# Side-chain swaps in a minibinder against a dual specificity phosphatase

The starting design is a helical minibinder of 65 residues, and the calculation cannot say with confidence how it sits on its target, a dual specificity protein phosphatase from birds (Neognathae). All structures and changes in binding described here are computed, not measured.

Target sequence: MSDYRISVEELNDLLANGSGCYSLPSAHSNEVVPRIHVGNAFIAKNIMKLQRLGITHVLNAAEGKSFMHVNTNAEFYEGTGITYHGIKANDTQEFNLSRYFEEAADFIEKALSQKDGQVFVHCREGYSRSPTLVIAYLMLRQNMDVKSALVTVRQKREIGPNDGFLRQLCQLNEQLVKEGKVKP

Starting design: MTNSDRKQLLYKTLEFPTAAEYVSKIIRKIVEEGPEAATEEALELIREFLKLKASYEELLRRLFQ

Predicted complex (target, then binder):
Amino acid sequence: MSDYRISVEELNDLLANGSGCYSLPSAHSNEVVPRIHVGNAFIAKNIMKLQRLGITHVLNAAEGKSFMHVNTNAEFYEGTGITYHGIKANDTQEFNLSRYFEEAADFIEKALSQKDGQVFVHCREGYSRSPTLVIAYLMLRQNMDVKSALVTVRQKREIGPNDGFLRQLCQLNEQLVKEGKVKP
Amino acid sequence: MTNSDRKQLLYKTLEFPTAAEYVSKIIRKIVEEGPEAATEEALELIREFLKLKASYEELLRRLFQ
Repeated sequence: MSDYRISVEELNDLLANGSGCYSLPSAHSNEVVPRIHVGNAFIAKNIMKLQRLGITHVLNAAEGKSFMHVNTNAEFYEGTGITYHGIKANDTQEFNLSRYFEEAADFIEKALSQKDGQVFVHCREGYSRSPTLVIAYLMLRQNMDVKSALVTVRQKREIGPNDGFLRQLCQLNEQLVKEGKVKP
Repeated sequence: MTNSDRKQLLYKTLEFPTAAEYVSKIIRKIVEEGPEAATEEALELIREFLKLKASYEELLRRLFQ
């Protein structure tokens, strides 16, 4: 039996800070890893604040027109010096976010490859979709296992990816272990 | 109430006010401008809101069990 089969229940325990007490974010945005920020739509639409934070790249994990999306695009940031990428993700357990893990990781990696690059990864609330993409980035590009990556983000921001997204992260962890990229 | 229910309920406290604000603007536009403002897109957003409301009510009901 593998010692590294990690369950959605275990990830939820880590999100609940060991007590069954989930928390909502206390801030609009947080720098969860050096030069990587996670936040909500309020900050995403505040270009002056993004510029004061030194944000050079914006990844919108919730592009779309519904109330669960953020209706911004590349044109919204035109002329601001901010490079934009949008992903049209739904915050439902059935949505296949994992299909976008590599695409999101590439964008984050591109931002960090630039001298003063800072990336802001957001969705509507900065709670589910965008933290999941940052966790996946840490796994894919920093070779972190899913528990370590999740805790890294959770220590800096209150988050709660839906159970489907947690399951997809567990599946990514198993794949990366099988490929020898993450230690079991 | 499960841990998944608790996480969902907490998230609904963020999601519901935003959705209500969107729908309120849609309803105001329909009332002020007339039935042509009730586009299929607008009606679909109202339908999505009603699904959100029902889901929230179900989670809230579980608090009283």

Swaps always refer to binder residues. Each variant is built on and compared with the working design, the best-ranked sequence up to that point.

## F49->Q

The swap F49->Q ranks worse than the starting design. An aromatic ring in helix 2 becomes a polar amide, which may remove useful nonpolar surface, but neither design has a reliable placement to show this.

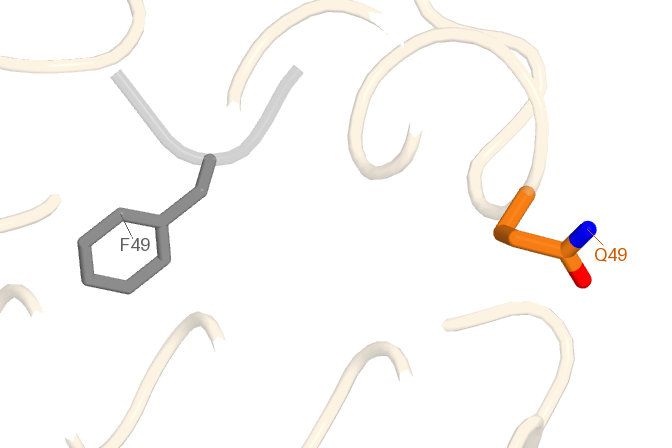
F49->Q, with the old binder overlaid on the new pose, the old side chain gray and the new orange; target residues, blue in close-ups, are too distant to appear. Dashes in these pictures mark polar contacts in a single prediction; a bond that most other predictions lack is treated as absent in the text.

## S4->N + K7->T + Y11->L + F49->K

Predicted affinity falls with these four swaps. Helix 1 loses a positive charge and an aromatic ring, while helix 2 trades a ring for a charge. Their effects cannot be separated.

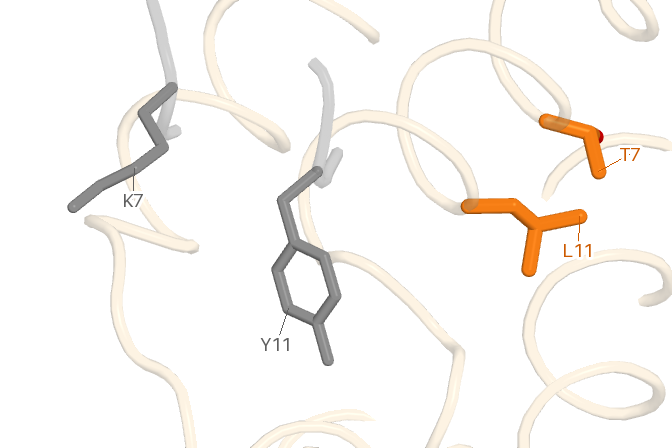
K7->T + Y11->L, with the old binder overlaid on the new pose and no target residue in range.

## R6->L + K7->Q + E15->I + E48->Q

This combination is disfavored by the calculation. It neutralizes four charged side chains, and with the binder's position uncertain, no single swap can be blamed.

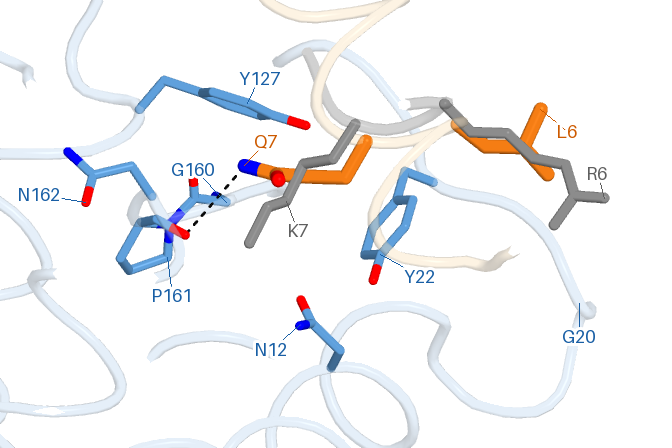
R6->L + K7->Q near target N12, Y22, G160 and P161.

## L10->S + Y11->Q + L45->K + F49->T

Together these swaps are predicted to destabilize the complex. Four leucine or aromatic side chains become polar or charged, so lost hydrophobic burial is a plausible cause, though no dependable contacts confirm it.

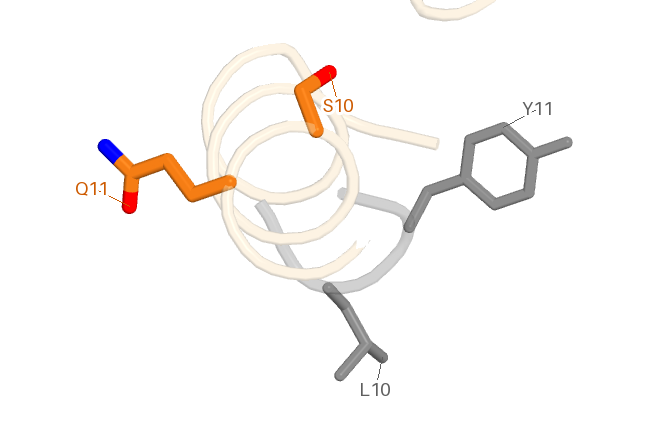
L10->S + Y11->Q, with the old binder overlaid on the new pose and no target residue nearby.

## E48->L

Predicted affinity is about unchanged by E48->L. Exchanging this helix 2 acid for a nonpolar side chain leaves the placement unresolved, and the swap is not kept.

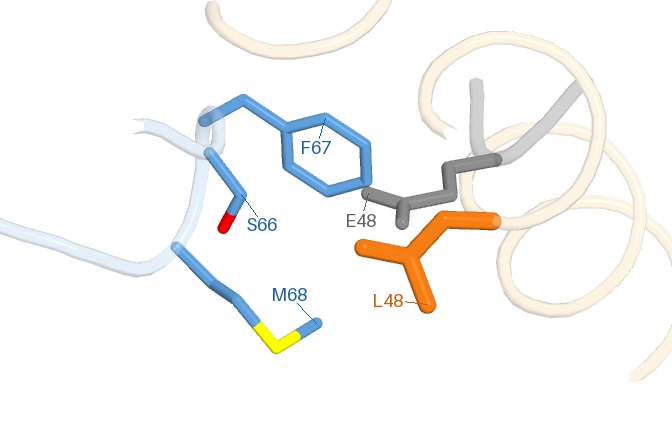
E48->L beside target S66, F67 and M68.

## L10->F

The L10->F variant ranks worse. Both side chains are hydrophobic, so size or shape may matter at this helix 1 position, but the structure is too uncertain to tell.

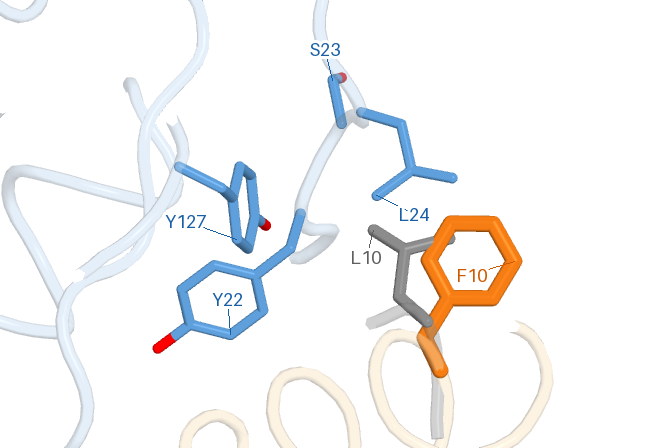
L10->F among target Y22, S23, L24 and Y127.

## R6->P + L14->F + Y22->R + E48->Q

This set is expected to reduce affinity. Proline can disrupt a helix, and binder position 22 loses its ring, but there is no trustworthy pose against which to test either explanation.

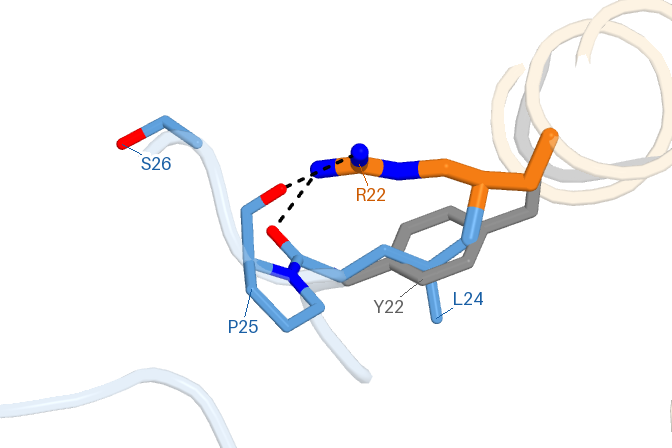
Binder Y22->R near target L24, P25 and S26, with the old binder overlaid on the new pose.

## N3->P + L14->Y + I27->L + R28->K

The calculation disfavors these helix 1 swaps. The first two alter the chemistry more than the conservative last two, but without a settled binding mode the cause stays open.

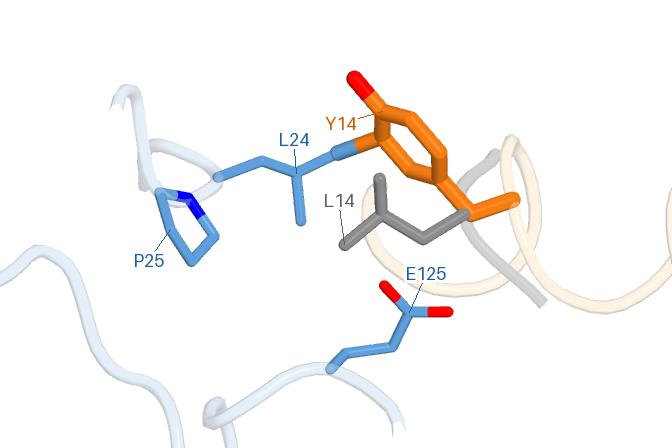
L14->Y beside target L24, P25 and E125.

## N3->F + E15->L + A19->E + L45->F

With these swaps, predicted affinity falls. Two bulky rings arrive, and a negative charge moves one turn along helix 1. No reliable contacts are available to explain the result.

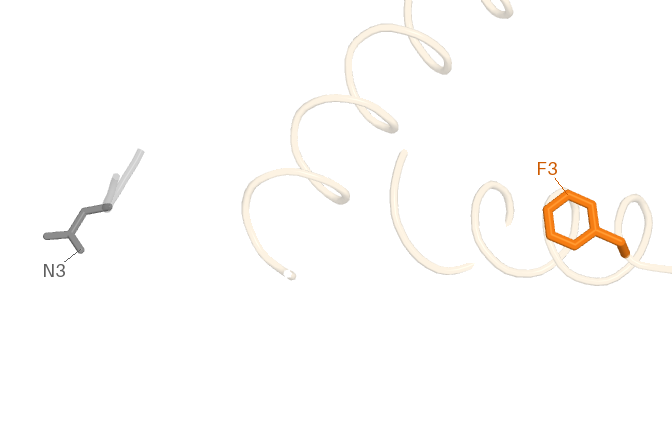
N3->F, with the old binder overlaid on the new pose and no target residue close enough to draw.

## Y11->N

On its own, Y11->N is predicted to destabilize the complex. A short amide may lack the reach and packing surface of tyrosine, although the placement is again uncertain. The starting sequence remains the working design.

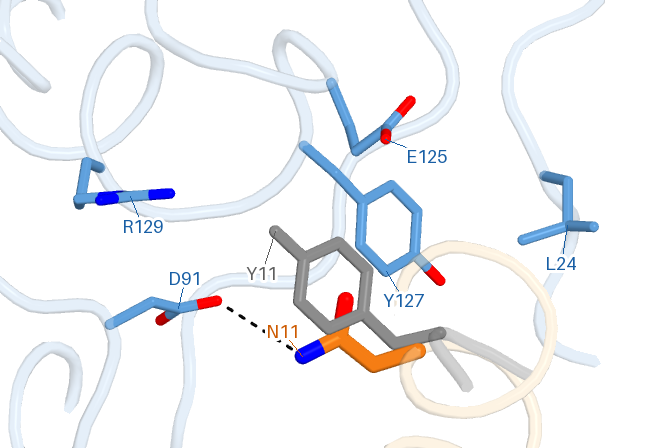
Y11->N near target D91, E125 and Y127.

## E15->I

The swap E15->I ranks better and enters the working design. Where the glutamate had no reliable placement, binder I15 rests against target M68 and E125. It probably helps by supplying nonpolar surface and removing a negative charge near a target acid. The same swap appeared in a disfavored combination above, showing how a group can conceal a useful member.

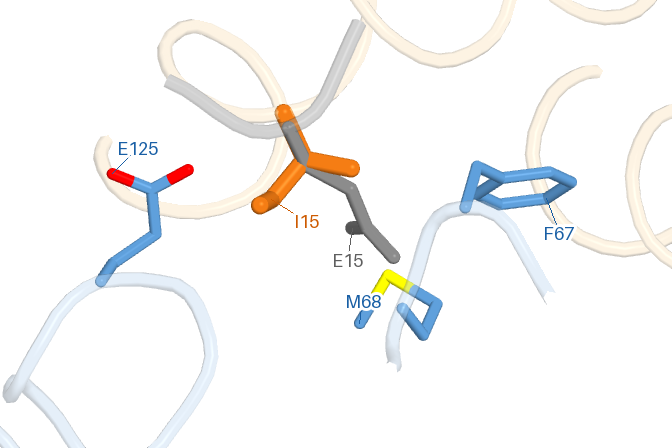
E15->I beside target F67, M68 and E125.

## T18->K

Predicted affinity rises with T18->K, which is carried forward. In helix 1, binder T18 only grazes target R124, whereas the longer, positive lysine forms a salt bridge with target E125. That pairing likely explains the gain. Elsewhere, binder V23 meets target F67, and binder Y11 loses its packing against target D91.

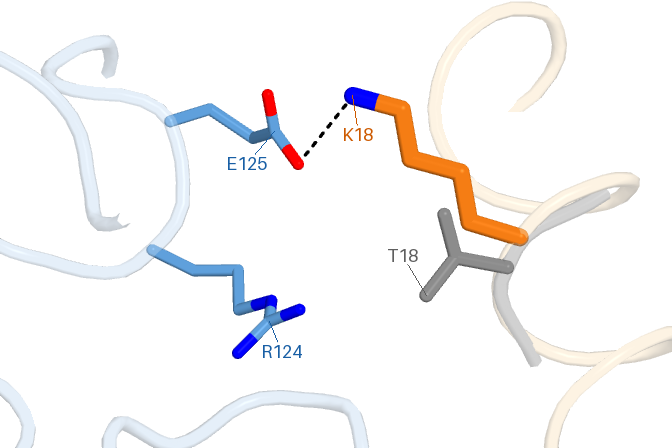
T18->K with target R124 and E125.

## Y11->A

The Y11->A variant ranks far worse. Binder Y11 lies against target M68, E125 and Y127 and hydrogen-bonds to D91, while alanine retains only the Y127 contact. Binder I15 also parts from target M68, and binder V23 from target F67. The large ring appears to support neighboring contacts as well as its own, and it stays.

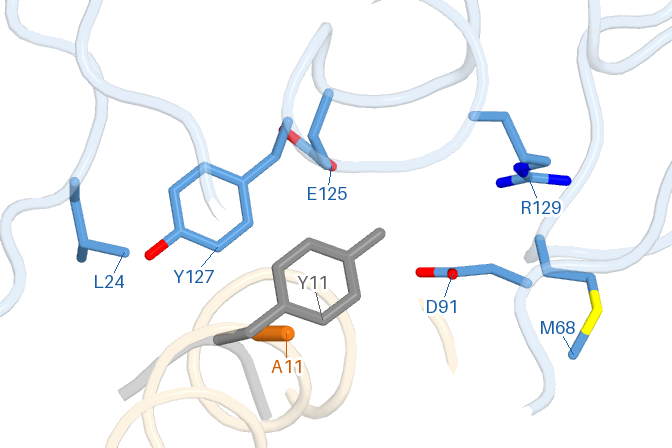
Y11->A among target M68, D91, E125 and Y127.

## L45->N

The swap L45->N is predicted to stabilize the complex and is kept. Like leucine, this helix 2 asparagine touches target S66, but it adds hydrogen bonds to the backbone of target K65 and F67. Loops often leave backbone groups unpaired, which may be why an amide suits this site.

Nearby, binder Y22 gains contact with target S66 but loses its hydrogen bond to the target K65 backbone. Binder E41 now meets target K65, while binder Y11 and I15 leave target M68.

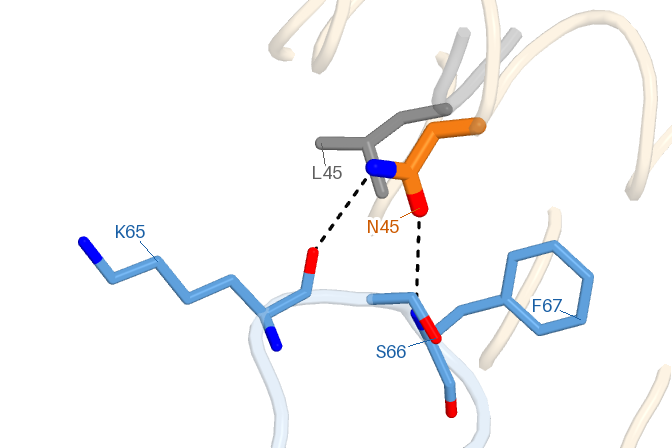
L45->N beside target K65, S66 and F67.

## I15->L

The calculation disfavors I15->L, so isoleucine stays. Leucine sits against target E125, which isoleucine now only brushes, yet binder N45 loses its hydrogen bond to the target K65 backbone. Closer local packing may come at a cost elsewhere in the interface.

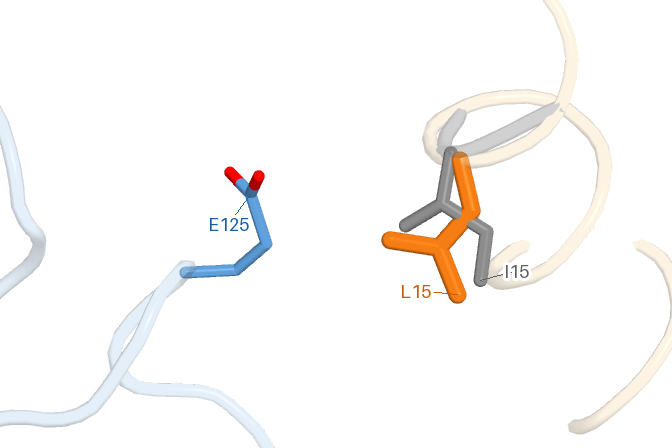
I15->L next to target E125.

## K18->V

Predicted affinity falls sharply with K18->V. The salt bridge to target E125 disappears, and valine scarcely reaches target R124. Binder Y22 regains its hydrogen bond to the target K65 backbone, evidently too little to compensate. Valine and threonine are both short and neutral, suggesting that the retained lysine contributes reach and charge.

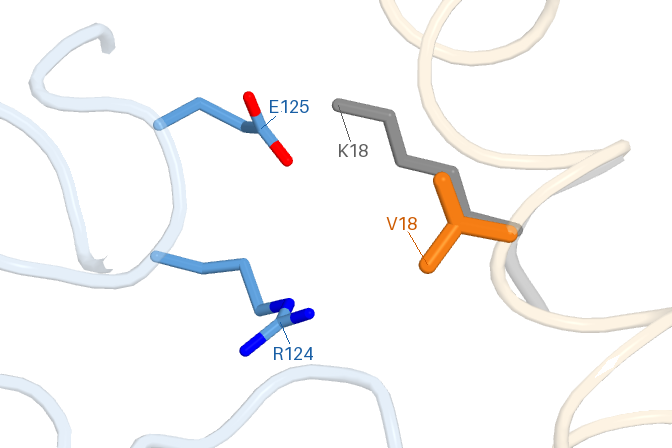
K18->V with target R124 and E125.

## Y22->I

Binder Y22->I is expected to reduce affinity and is set aside. The helix 1 tyrosine covers target S66 and F67, whereas isoleucine touches only F67. Binder N45 again loses its bond to the target K65 backbone, although binder N3 gains a backbone hydrogen bond with target Y22. A broad ring may fit the S66 loop better than a branched chain.

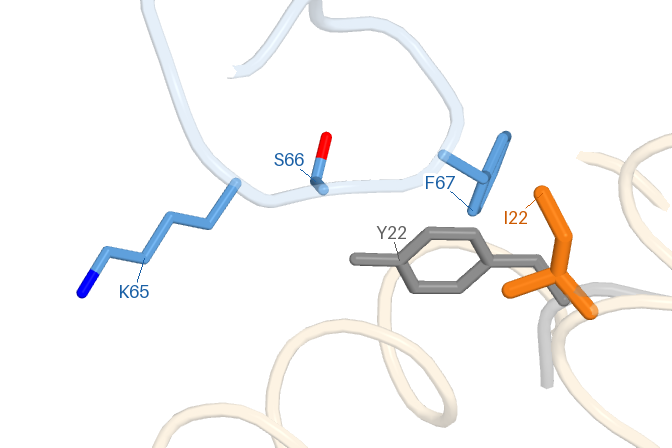
Binder Y22->I beside target K65, S66 and F67.

## L14->H + Y22->F + E48->L + L52->F

This combination ranks better and becomes the working design. Binder H14 keeps leucine's contact with target L24 and replaces packing against target E125 with a hydrogen bond. Binder F22 still covers target S66 and F67, and binder L48 and F52 in helix 2 touch target F67 as their predecessors did. Binder N3 gains packing with target N12, and binder I15 with target E125, while binder Y11 loses its hydrogen bond to target D91.

The histidine bond and a more nonpolar setting for target F67 are plausible contributors, but no single swap earns the credit. E48->L alone made little difference in the starting design.

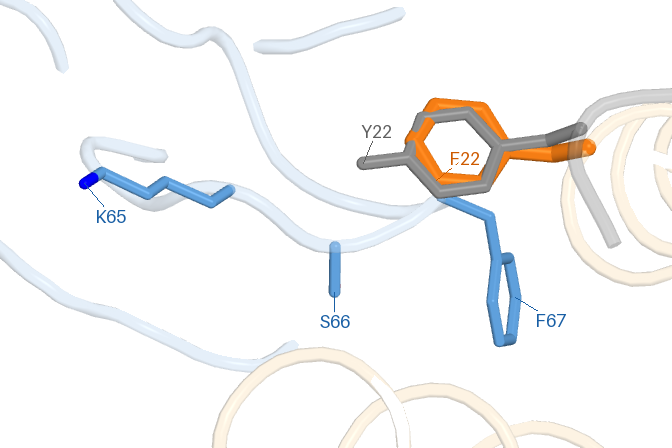
Binder Y22->F beside target K65, S66 and F67.

## The final design and what the target wants

The best design overall carries L14->H + E15->I + T18->K + Y22->F + L45->N + E48->L + L52->F. It ranks far better than the start, and its interface is predicted with confidence.

Final design: MTNSDRKQLLYKTHIFPKAAEFVSKIIRKIVEEGPEAATEEALENIRLFLKFKASYEELLRRLFQ

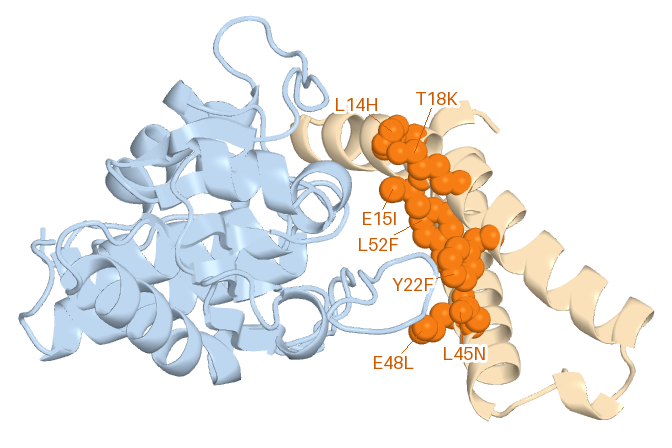
The whole final complex, with the target pale blue, the binder pale orange and the side chains that differ from the start as orange spheres.

Around target E125, the predictions favor a long positive side chain at binder position 18, tyrosine at 11 and isoleucine at 15. At the target loop from K65 to F67, they favor an amide at binder position 45 to bond with the backbone, and an aromatic ring at 22. Binder A19, F22, L48, F49 and F52 give target F67 a nonpolar surround, although F22, L48 and F52, like H14, are favored only as part of a group.

The beginning of helix 1 completes the modelled interface. Binder N3, R6, K7 and L10 lie against target Y22, while binder S4 hydrogen-bonds and K7 forms a salt bridge to target D163. Of these, only position 10 is varied alone, and leucine outranks phenylalanine.

The predictions argue most strongly against alanine at binder position 11 and valine at 18. They also disfavor asparagine at 11, glutamate or leucine at 15, isoleucine at 22 and glutamine at 49.